The binder, a helical minibinder of 74 residues, covered a mostly helical surface of a HEPN domain-containing protein from Alphaproteobacteria. Threonine, alanine and other uncharged side chains lay there among arginines and lysines, some of them on adjoining loops.

Target sequence: MDLPVYSGEGVAPADVMRLAAEYHEAAELLHKQRRKGEPISLAPCRFVALHAIELYLNAFLLMKGVDHKALRALQHNLADRAQRAQETSLVLRQGTLSHLMDRSSREYLITRYSPELPATLPQLTRLMATLKDLATKVSATAANTKQTRGRQPF

Starting binder sequence: NNEMEDKELQMDILFFLFDILDEVAKNGLAGLKGIIDRILDEIMEFARKKFPDDELFIRAVEDVIEEIRRLLNQ

The predicted pose of the binder on its target:
């Protein structure tokens, strides 16, 4: 039976983490190959990095017990995801949190509806730093969660 | 653990530059151009000396510093 399934429905947090890491690695490859004289060429990296950010936030929220229906209700709102992650104890650098709260949803809209607003090198650099801080913090949470579940009760 | 400390230092540098970028974008700070330019020069010199083989990090620092200087000259 092949039901229409939104990304992440019924998927374990660890599987979402693995997918986030694949998109993260793709974004790093695109960032490394960025071309200074062609601003539209930076747009694929921006899109992939934003998707990786969404997936890392989804993985964190799933680890904290937010169900898949609640994640779907957030649509692609990264600021709302970051707010809920903060409320459930994700500790990010202040610059990462402010980026996610103030800018990231607009950056997602740009990738779809405003191609005349291409990415710039400093914008991309900031996005990749935000992605790296988030990835580090979510990965540390995943390691602690796995360690806690694997330990005996004594 | 020198590798973890180095990666944290690199992130500290980038996020400090983002704070400067945000302040310049918000407030202009043209009256502080001389001081800010000296700070940026010291950061660039430190980054190149401490991480000479990390080309991606050096390019990232350069990209952000160029934008800060561009805004200071508006």
């Amino acid at each position: 039976m092949d039901l229409p399934v939104y990304s992440g429905e019924g998927v374990a947090p660890a599987d979402v983490m693995r997918l986030a890491a694949e998109y993260h690695e793709a974004a790093e490859l695109l960032h490394k190959q960025r071309r200074k004289g062609e601003p539209i060429s930076l747009a694929p990296c921006r899109f992939v990095a934003l998707h990786a950010i969404e997936l890392y936030l989804n993985a964190f929220l799933l680890m904290k017990g937010v169900d898949h229906k609640a994640l779907r209700a957030l649509q692609h709102n990264l600021a709302d995801r970051a707010q809920r992650a903060q409320e459930t104890s994700l500790v990010l650098r202040q610059g990462t949190l402010s980026h996610l709260m103030d800018r990231s949803s607009r950056e997602y809209l740009i990738t779809r509806y405003s191609p005349e607003l291409p990415a710039t090198l400093p914008q991309l650099t900031r996005l990749m730093a935000t992605l790296k801080d988030l990835a580090t913090k979510v990965s540390a949470t995943a390691a602690n969660t796995k360690q806690t579940r694997g330990r005996q009760p004594f | 653990n020198n590798e973890m400390e180095d990666k944290e230092l690199q992130m500290d540098i980038l996020f400090f530059l983002f704070d400067i970028l945000d302040e310049v974008a918000k407030n202009g700070l043209a009256g502080l151009k001389g001081i800010i330019d000296r700070i940026l020069d010291e950061i660039m010199e430190f980054a190149r000396k401490k991480f000479p083989d990390d080309e991606l990090f050096i390019r990232a620092v350069e990209d952000v510093i160029e934008e800060i200087r561009r805004l200071l000259n508006q």

All structures and outcomes here came from computed predictions, not from measurements. Each edit was made to the binder's best version at the time, called the parent, and was carried forward only where stated.

## Trial 1: p.Phe18Trp

In the starting design, Phe18 on binder helix 1 rested against target Thr125, Arg126 and Ala129. With p.Phe18Trp, predicted binding was far weaker. The variant could not be placed reliably on the target, perhaps because the larger ring system did not fit.

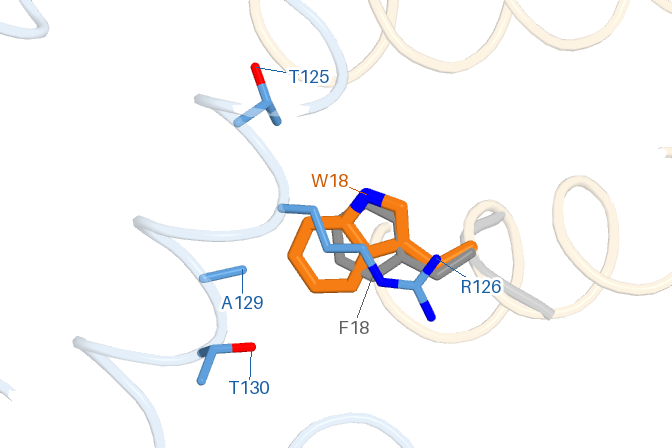
Edit p.Phe18Trp overlaid on the parent's pose, with the old side chain gray, the new one orange, and target Thr125, Arg126 and Ala129 blue. Only one of the repeated predictions is pictured each time, with dashes for its possible hydrogen bonds; the description keeps to bonds found in a majority of the models.

## Trial 2: p.Phe15Met

The edit p.Phe15Met replaced a helix 1 ring that touched target Arg93, Gly95, Thr96 and Ala129. Predicted binding was greatly reduced, and no dependable binding arrangement emerged. Methionine is hydrophobic, but its flexible chain probably could not substitute for a broad, flat ring.

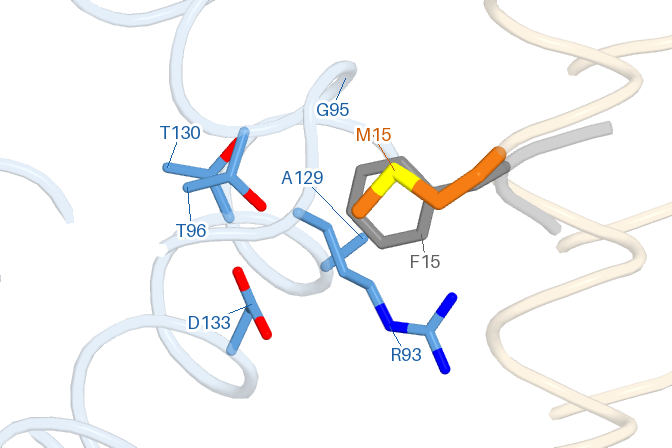
Edit p.Phe15Met beside target Arg93, Gly95, Thr96 and Ala129.

## Trial 3: p.Asp12Lys

Binder Asp12, on helix 1, formed a salt bridge with target Arg93. Reversing its charge with p.Asp12Lys was expected to hurt binding severely. The binder's position became uncertain, plausibly because a well-placed acid had given way to a charge that repels arginine.

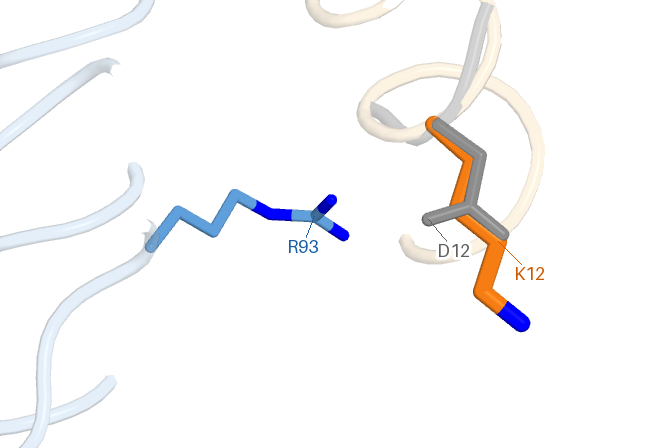
Edit p.Asp12Lys overlaid on the parent's pose near target Arg93.

## Trial 4: p.Glu66Gln

On helix 3, p.Glu66Gln neutralized an acid paired with target Lys36. Predicted binding was essentially unchanged. Gln66 made no lasting contact with the target, suggesting that this salt bridge contributed little.

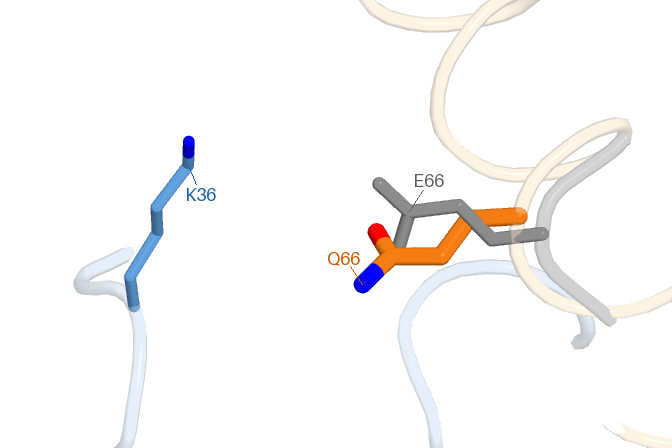
Edit p.Glu66Gln with target Lys36.

## Trial 5: p.Phe15Asn

With p.Phe15Asn, a small amide replaced the ring lying against target Arg93, Gly95, Thr96 and Ala129. Predicted binding was much weaker. The modelled complex was unreliable, but asparagine likely offered too little nonpolar surface to cover this patch.

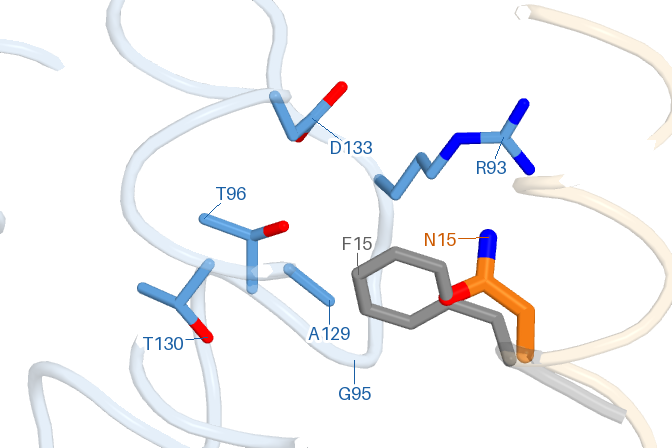
Edit p.Phe15Asn on the parent's pose, with target Arg93, Gly95, Thr96 and Ala129.

## Trial 6: p.Phe18Pro

The edit p.Phe18Pro removed the ring covering target Thr125, Arg126 and Ala129. It sharply reduced predicted binding and left no trustworthy placement. Proline probably failed to fill the space as phenylalanine did and, lacking a backbone amide hydrogen, may also have disturbed helix 1.

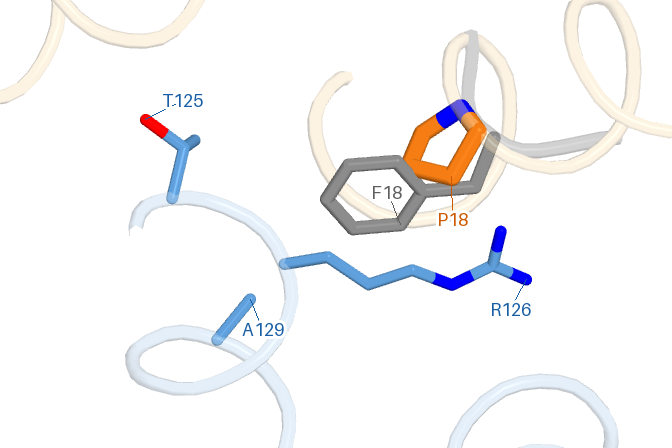
Edit p.Phe18Pro on the parent's pose, beside target Thr125, Arg126 and Ala129.

## Trial 7: p.Asp12Glu

The acid paired with target Arg93 kept its charge but grew by one carbon in p.Asp12Glu. Predicted binding was far weaker, with the binder's orientation unresolved. Charge alone apparently did not suffice, and the salt bridge may have depended on aspartate's shorter reach.

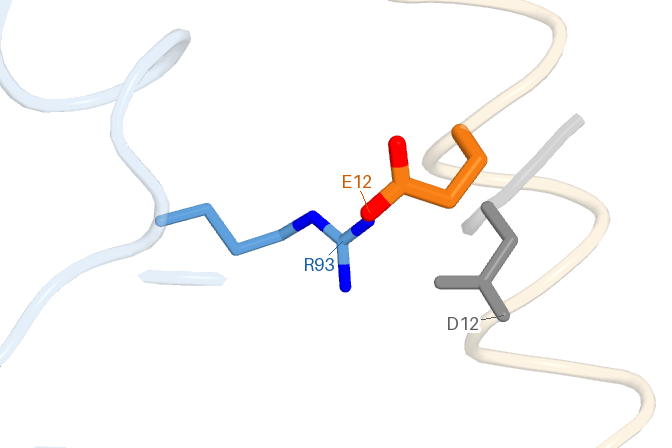
Edit p.Asp12Glu next to target Arg93.

## Trial 8: p.Asp63Trp

Binder Asp63, on helix 3, made a salt bridge with target Arg34 and touched target Leu121. The edit p.Asp63Trp was expected to hurt binding greatly. Without a credible model of the complex, the effects of lost charge and added bulk could not be separated.

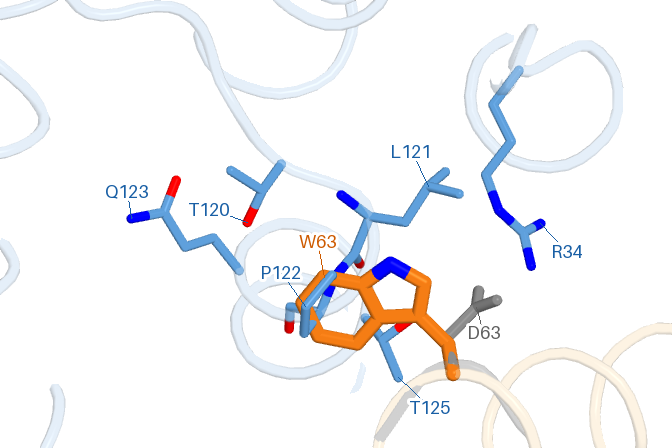
Edit p.Asp63Trp overlaid on the parent's pose, with target Arg34, Leu121 and Pro122.

## Trial 9: p.Met11Leu

Met11 on binder helix 1 lay against target Ala129, Lys132 and Asp133. After p.Met11Leu, predicted binding was much stronger, and the variant became the parent. Leu11 kept those contacts and added target Arg93, while binder Arg59 came to rest against target Arg34. The compact, branched leucine may have fitted better and had less flexibility to lose.

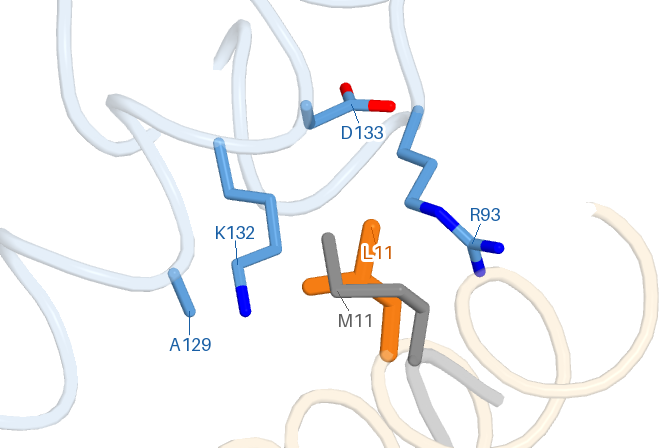
Edit p.Met11Leu among target Arg93, Ala129, Lys132 and Asp133.

## Trial 10: p.Phe15His

In the new parent, p.Phe15His changed the ring contacting target Arg93, Gly95, Thr96 and Ala129. A large reduction in predicted binding followed, and the binder had no convincing placement. Histidine is aromatic, but was probably too small or too polar for this patch.

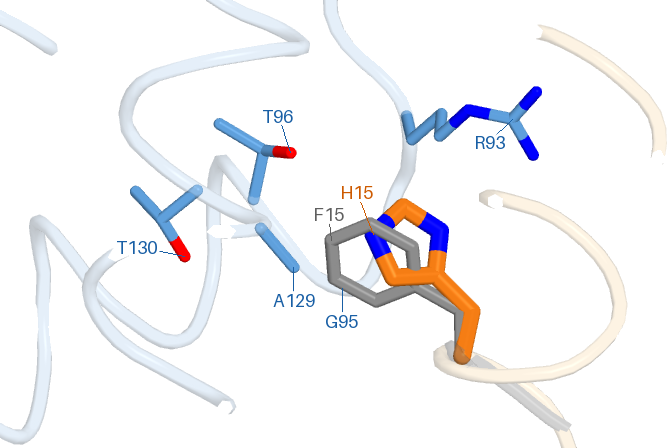
Edit p.Phe15His on the parent's pose, near target Arg93, Gly95, Thr96 and Ala129.

## Trial 11: p.Ala60Met

Ala60 on binder helix 3 only grazed target Arg34 and Thr125. Lengthening it with p.Ala60Met improved predicted binding, and the edit was carried forward. Met60 reached target His31, Thr125, Met128 and Ala129, likely filling space that alanine had left empty.

Elsewhere, binder Glu8 gained a salt bridge with target Lys137, and binder Gln10 gained packing and a hydrogen bond with target Lys132. Binder Leu11 and Asp22 lost their contacts with target Ala129 and Arg103, respectively.

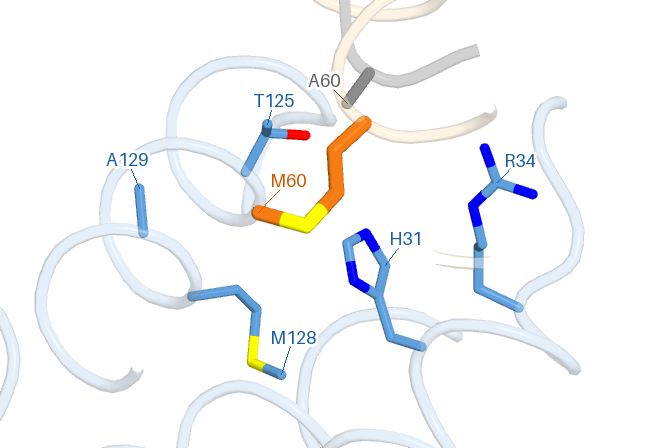
Edit p.Ala60Met with target His31, Thr125, Met128 and Ala129.

## Trial 12: p.Met60Gln

The edit p.Met60Gln put a polar chain of similar length where methionine touched target His31, Thr125, Met128 and Ala129. Predicted binding stayed about level, and the parent kept Met60. Gln60 touched target His31 and Thr125 and hydrogen-bonded to the histidine, which may have offset the lost packing. Reach seemed to matter more here than hydrophobicity.

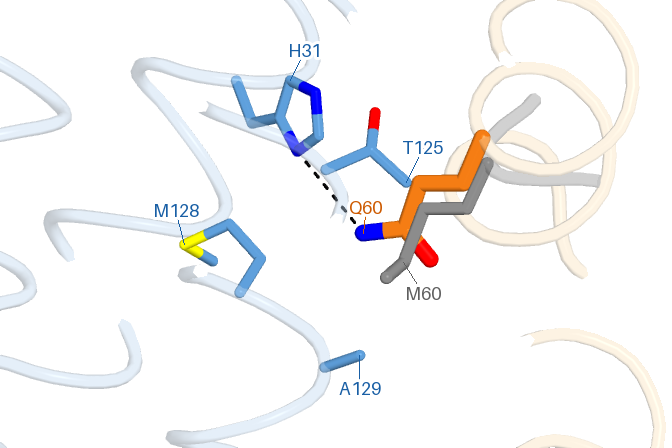
Edit p.Met60Gln beside target His31, Thr125, Met128 and Ala129.

## Trial 13: p.Leu11Met

Binder Leu11 now touched target Arg93, Lys132 and Asp133, and p.Leu11Met restored the starting residue. Predicted binding became far weaker. Met11 retained these neighbors and added target Thr136, although binder Leu14 and Arg59 lost packing against target Ala129 and Lys32, respectively. Methionine's own contacts did not explain the drop, but its shape may have altered how the binder sat.

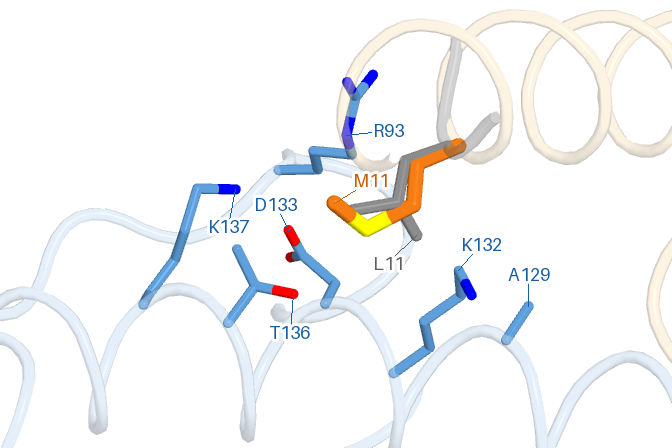
Edit p.Leu11Met among target Arg93, Lys132, Asp133 and Thr136.

## Trial 14: p.Leu11Gln

With p.Leu11Gln, an amide replaced the leucine beside target Arg93, Lys132 and Asp133. Predicted binding was reduced. Gln11 touched target Lys132 and hydrogen-bonded to the backbone of target Ala129, but binder Glu8 lost its bridge to target Lys137 and binder Gln10 its hydrogen bond to target Lys132. Glutamine cost less than methionine had, so leucine's advantage probably involved shape and not simply hydrophobicity.

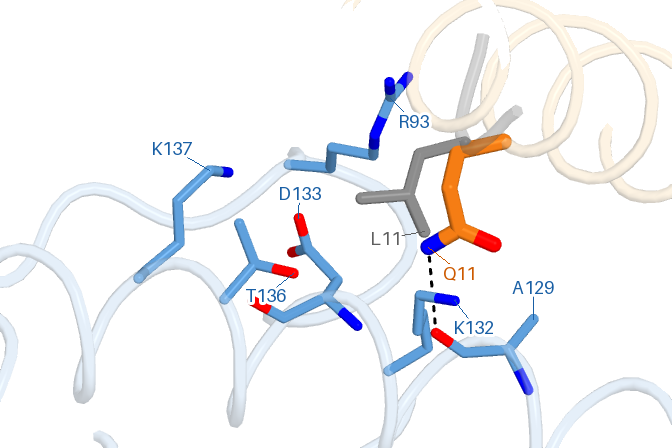
Edit p.Leu11Gln with target Arg93, Ala129, Lys132 and Asp133.

## Trial 15: p.Lys7Gln

Lys7 on binder helix 1 leaned on target Thr136 in this parent. The edit p.Lys7Gln left predicted binding about the same. Gln7 hydrogen-bonded to target Lys132 instead, apparently an even exchange.

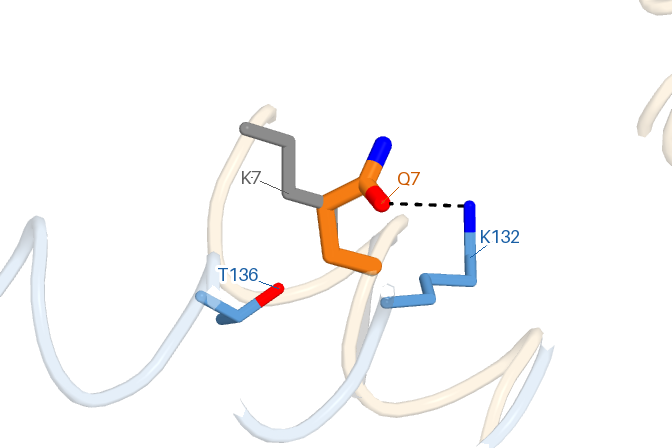
Edit p.Lys7Gln near target Lys132 and Thr136.

## Trial 16: p.Leu11Tyr

The edit p.Leu11Tyr introduced an aromatic ring where leucine met target Arg93, Lys132 and Asp133. It was expected to hurt binding badly. No reliable bound structure resulted, possibly because tyrosine was too bulky for a space that suited leucine.

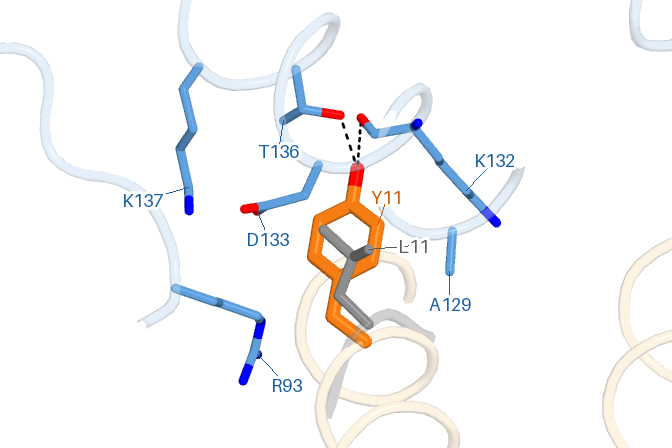
Edit p.Leu11Tyr beside target Arg93, Lys132 and Asp133.

## Trial 17: p.Phe15Trp

The ring against target Arg93, Gly95, Thr96 and Ala129 was enlarged by p.Phe15Trp. Predicted binding was practically unchanged, so Phe15 stayed. Trp15 still covered target Gly95 and Thr96, and exchanged the other contacts for target Arg126. This suggested that a broad aromatic face was the requirement, although methionine, asparagine and histidine had been tried in earlier parents.

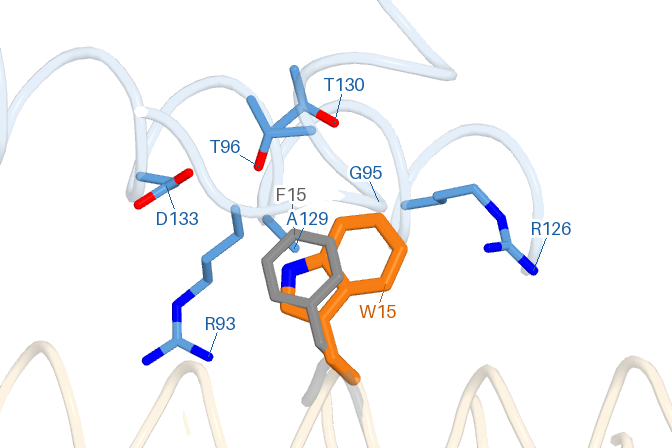
Edit p.Phe15Trp with target Arg93, Gly95, Thr96, Arg126 and Ala129.

## Trial 18: p.Arg59Met

Arg59 on binder helix 3 lay against target Lys32 and hydrogen-bonded to its backbone, close to the positive charge of target Arg34. With p.Arg59Met, predicted binding was stronger, and the edit was kept. Met59 nestled against target His31, Lys32 and Arg34. Relief of charge repulsion, together with nonpolar packing, likely outweighed the lost hydrogen bond.

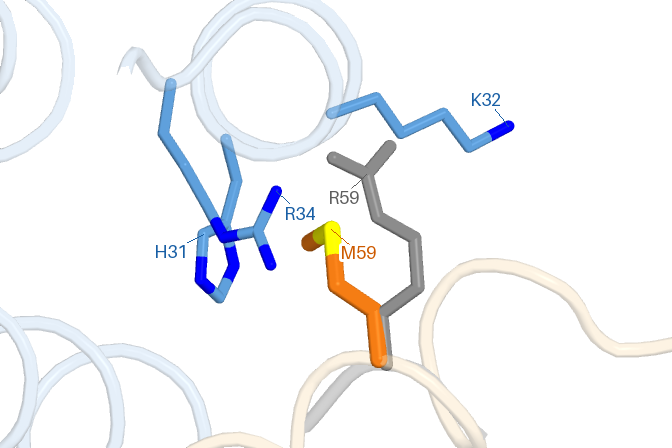
Edit p.Arg59Met beside target His31, Lys32 and Arg34.

## The resulting design

The best design overall carried p.Met11Leu, p.Arg59Met and p.Ala60Met. Its predicted binding was far stronger than that of the starting design, and its interface was modelled with confidence.

Final binder sequence: NNEMEDKELQLDILFFLFDILDEVAKNGLAGLKGIIDRILDEIMEFARKKFPDDELFIMMVEDVIEEIRRLLNQ

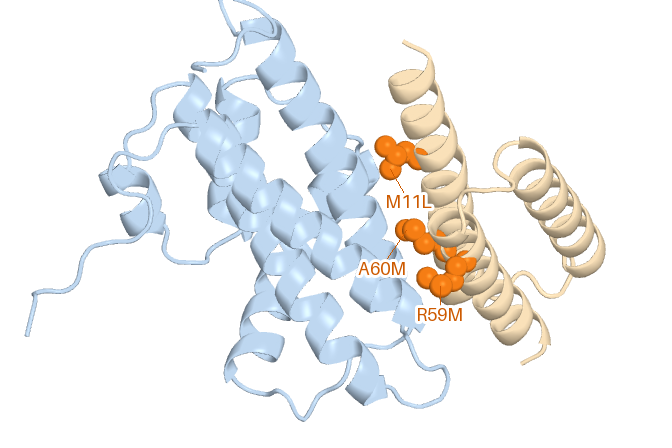
The whole final complex, with the target pale blue, the binder pale orange and the side chains that differ from the start as orange spheres.

## What the predictions favored

On binder helix 1, the predictions favored compact, branched leucine at position 11, a broad aromatic ring (phenylalanine or tryptophan) at 15 over target Gly95 and Thr96, and phenylalanine at 18 against target Thr125, Arg126 and Ala129. At binder position 12, aspartate was the preferred partner for target Arg93.

On binder helix 3, they favored uncharged methionine at 59 beside target Lys32 and Arg34, and a side chain at 60 long enough to reach target His31, either methionine or glutamine. Binder Asp63, paired with target Arg34 and Lys36 in the final model, appeared worth keeping, though only tryptophan was tried in its place. Binder positions 7 and 66 tolerated glutamine.

The predictions argued against methionine, glutamine or tyrosine at binder position 11, lysine or even glutamate at 12, smaller or nonaromatic residues at 15, proline at 18, and tryptophan at 18 or 63. They also suggested keeping positive charge away from target Arg34 and Arg93.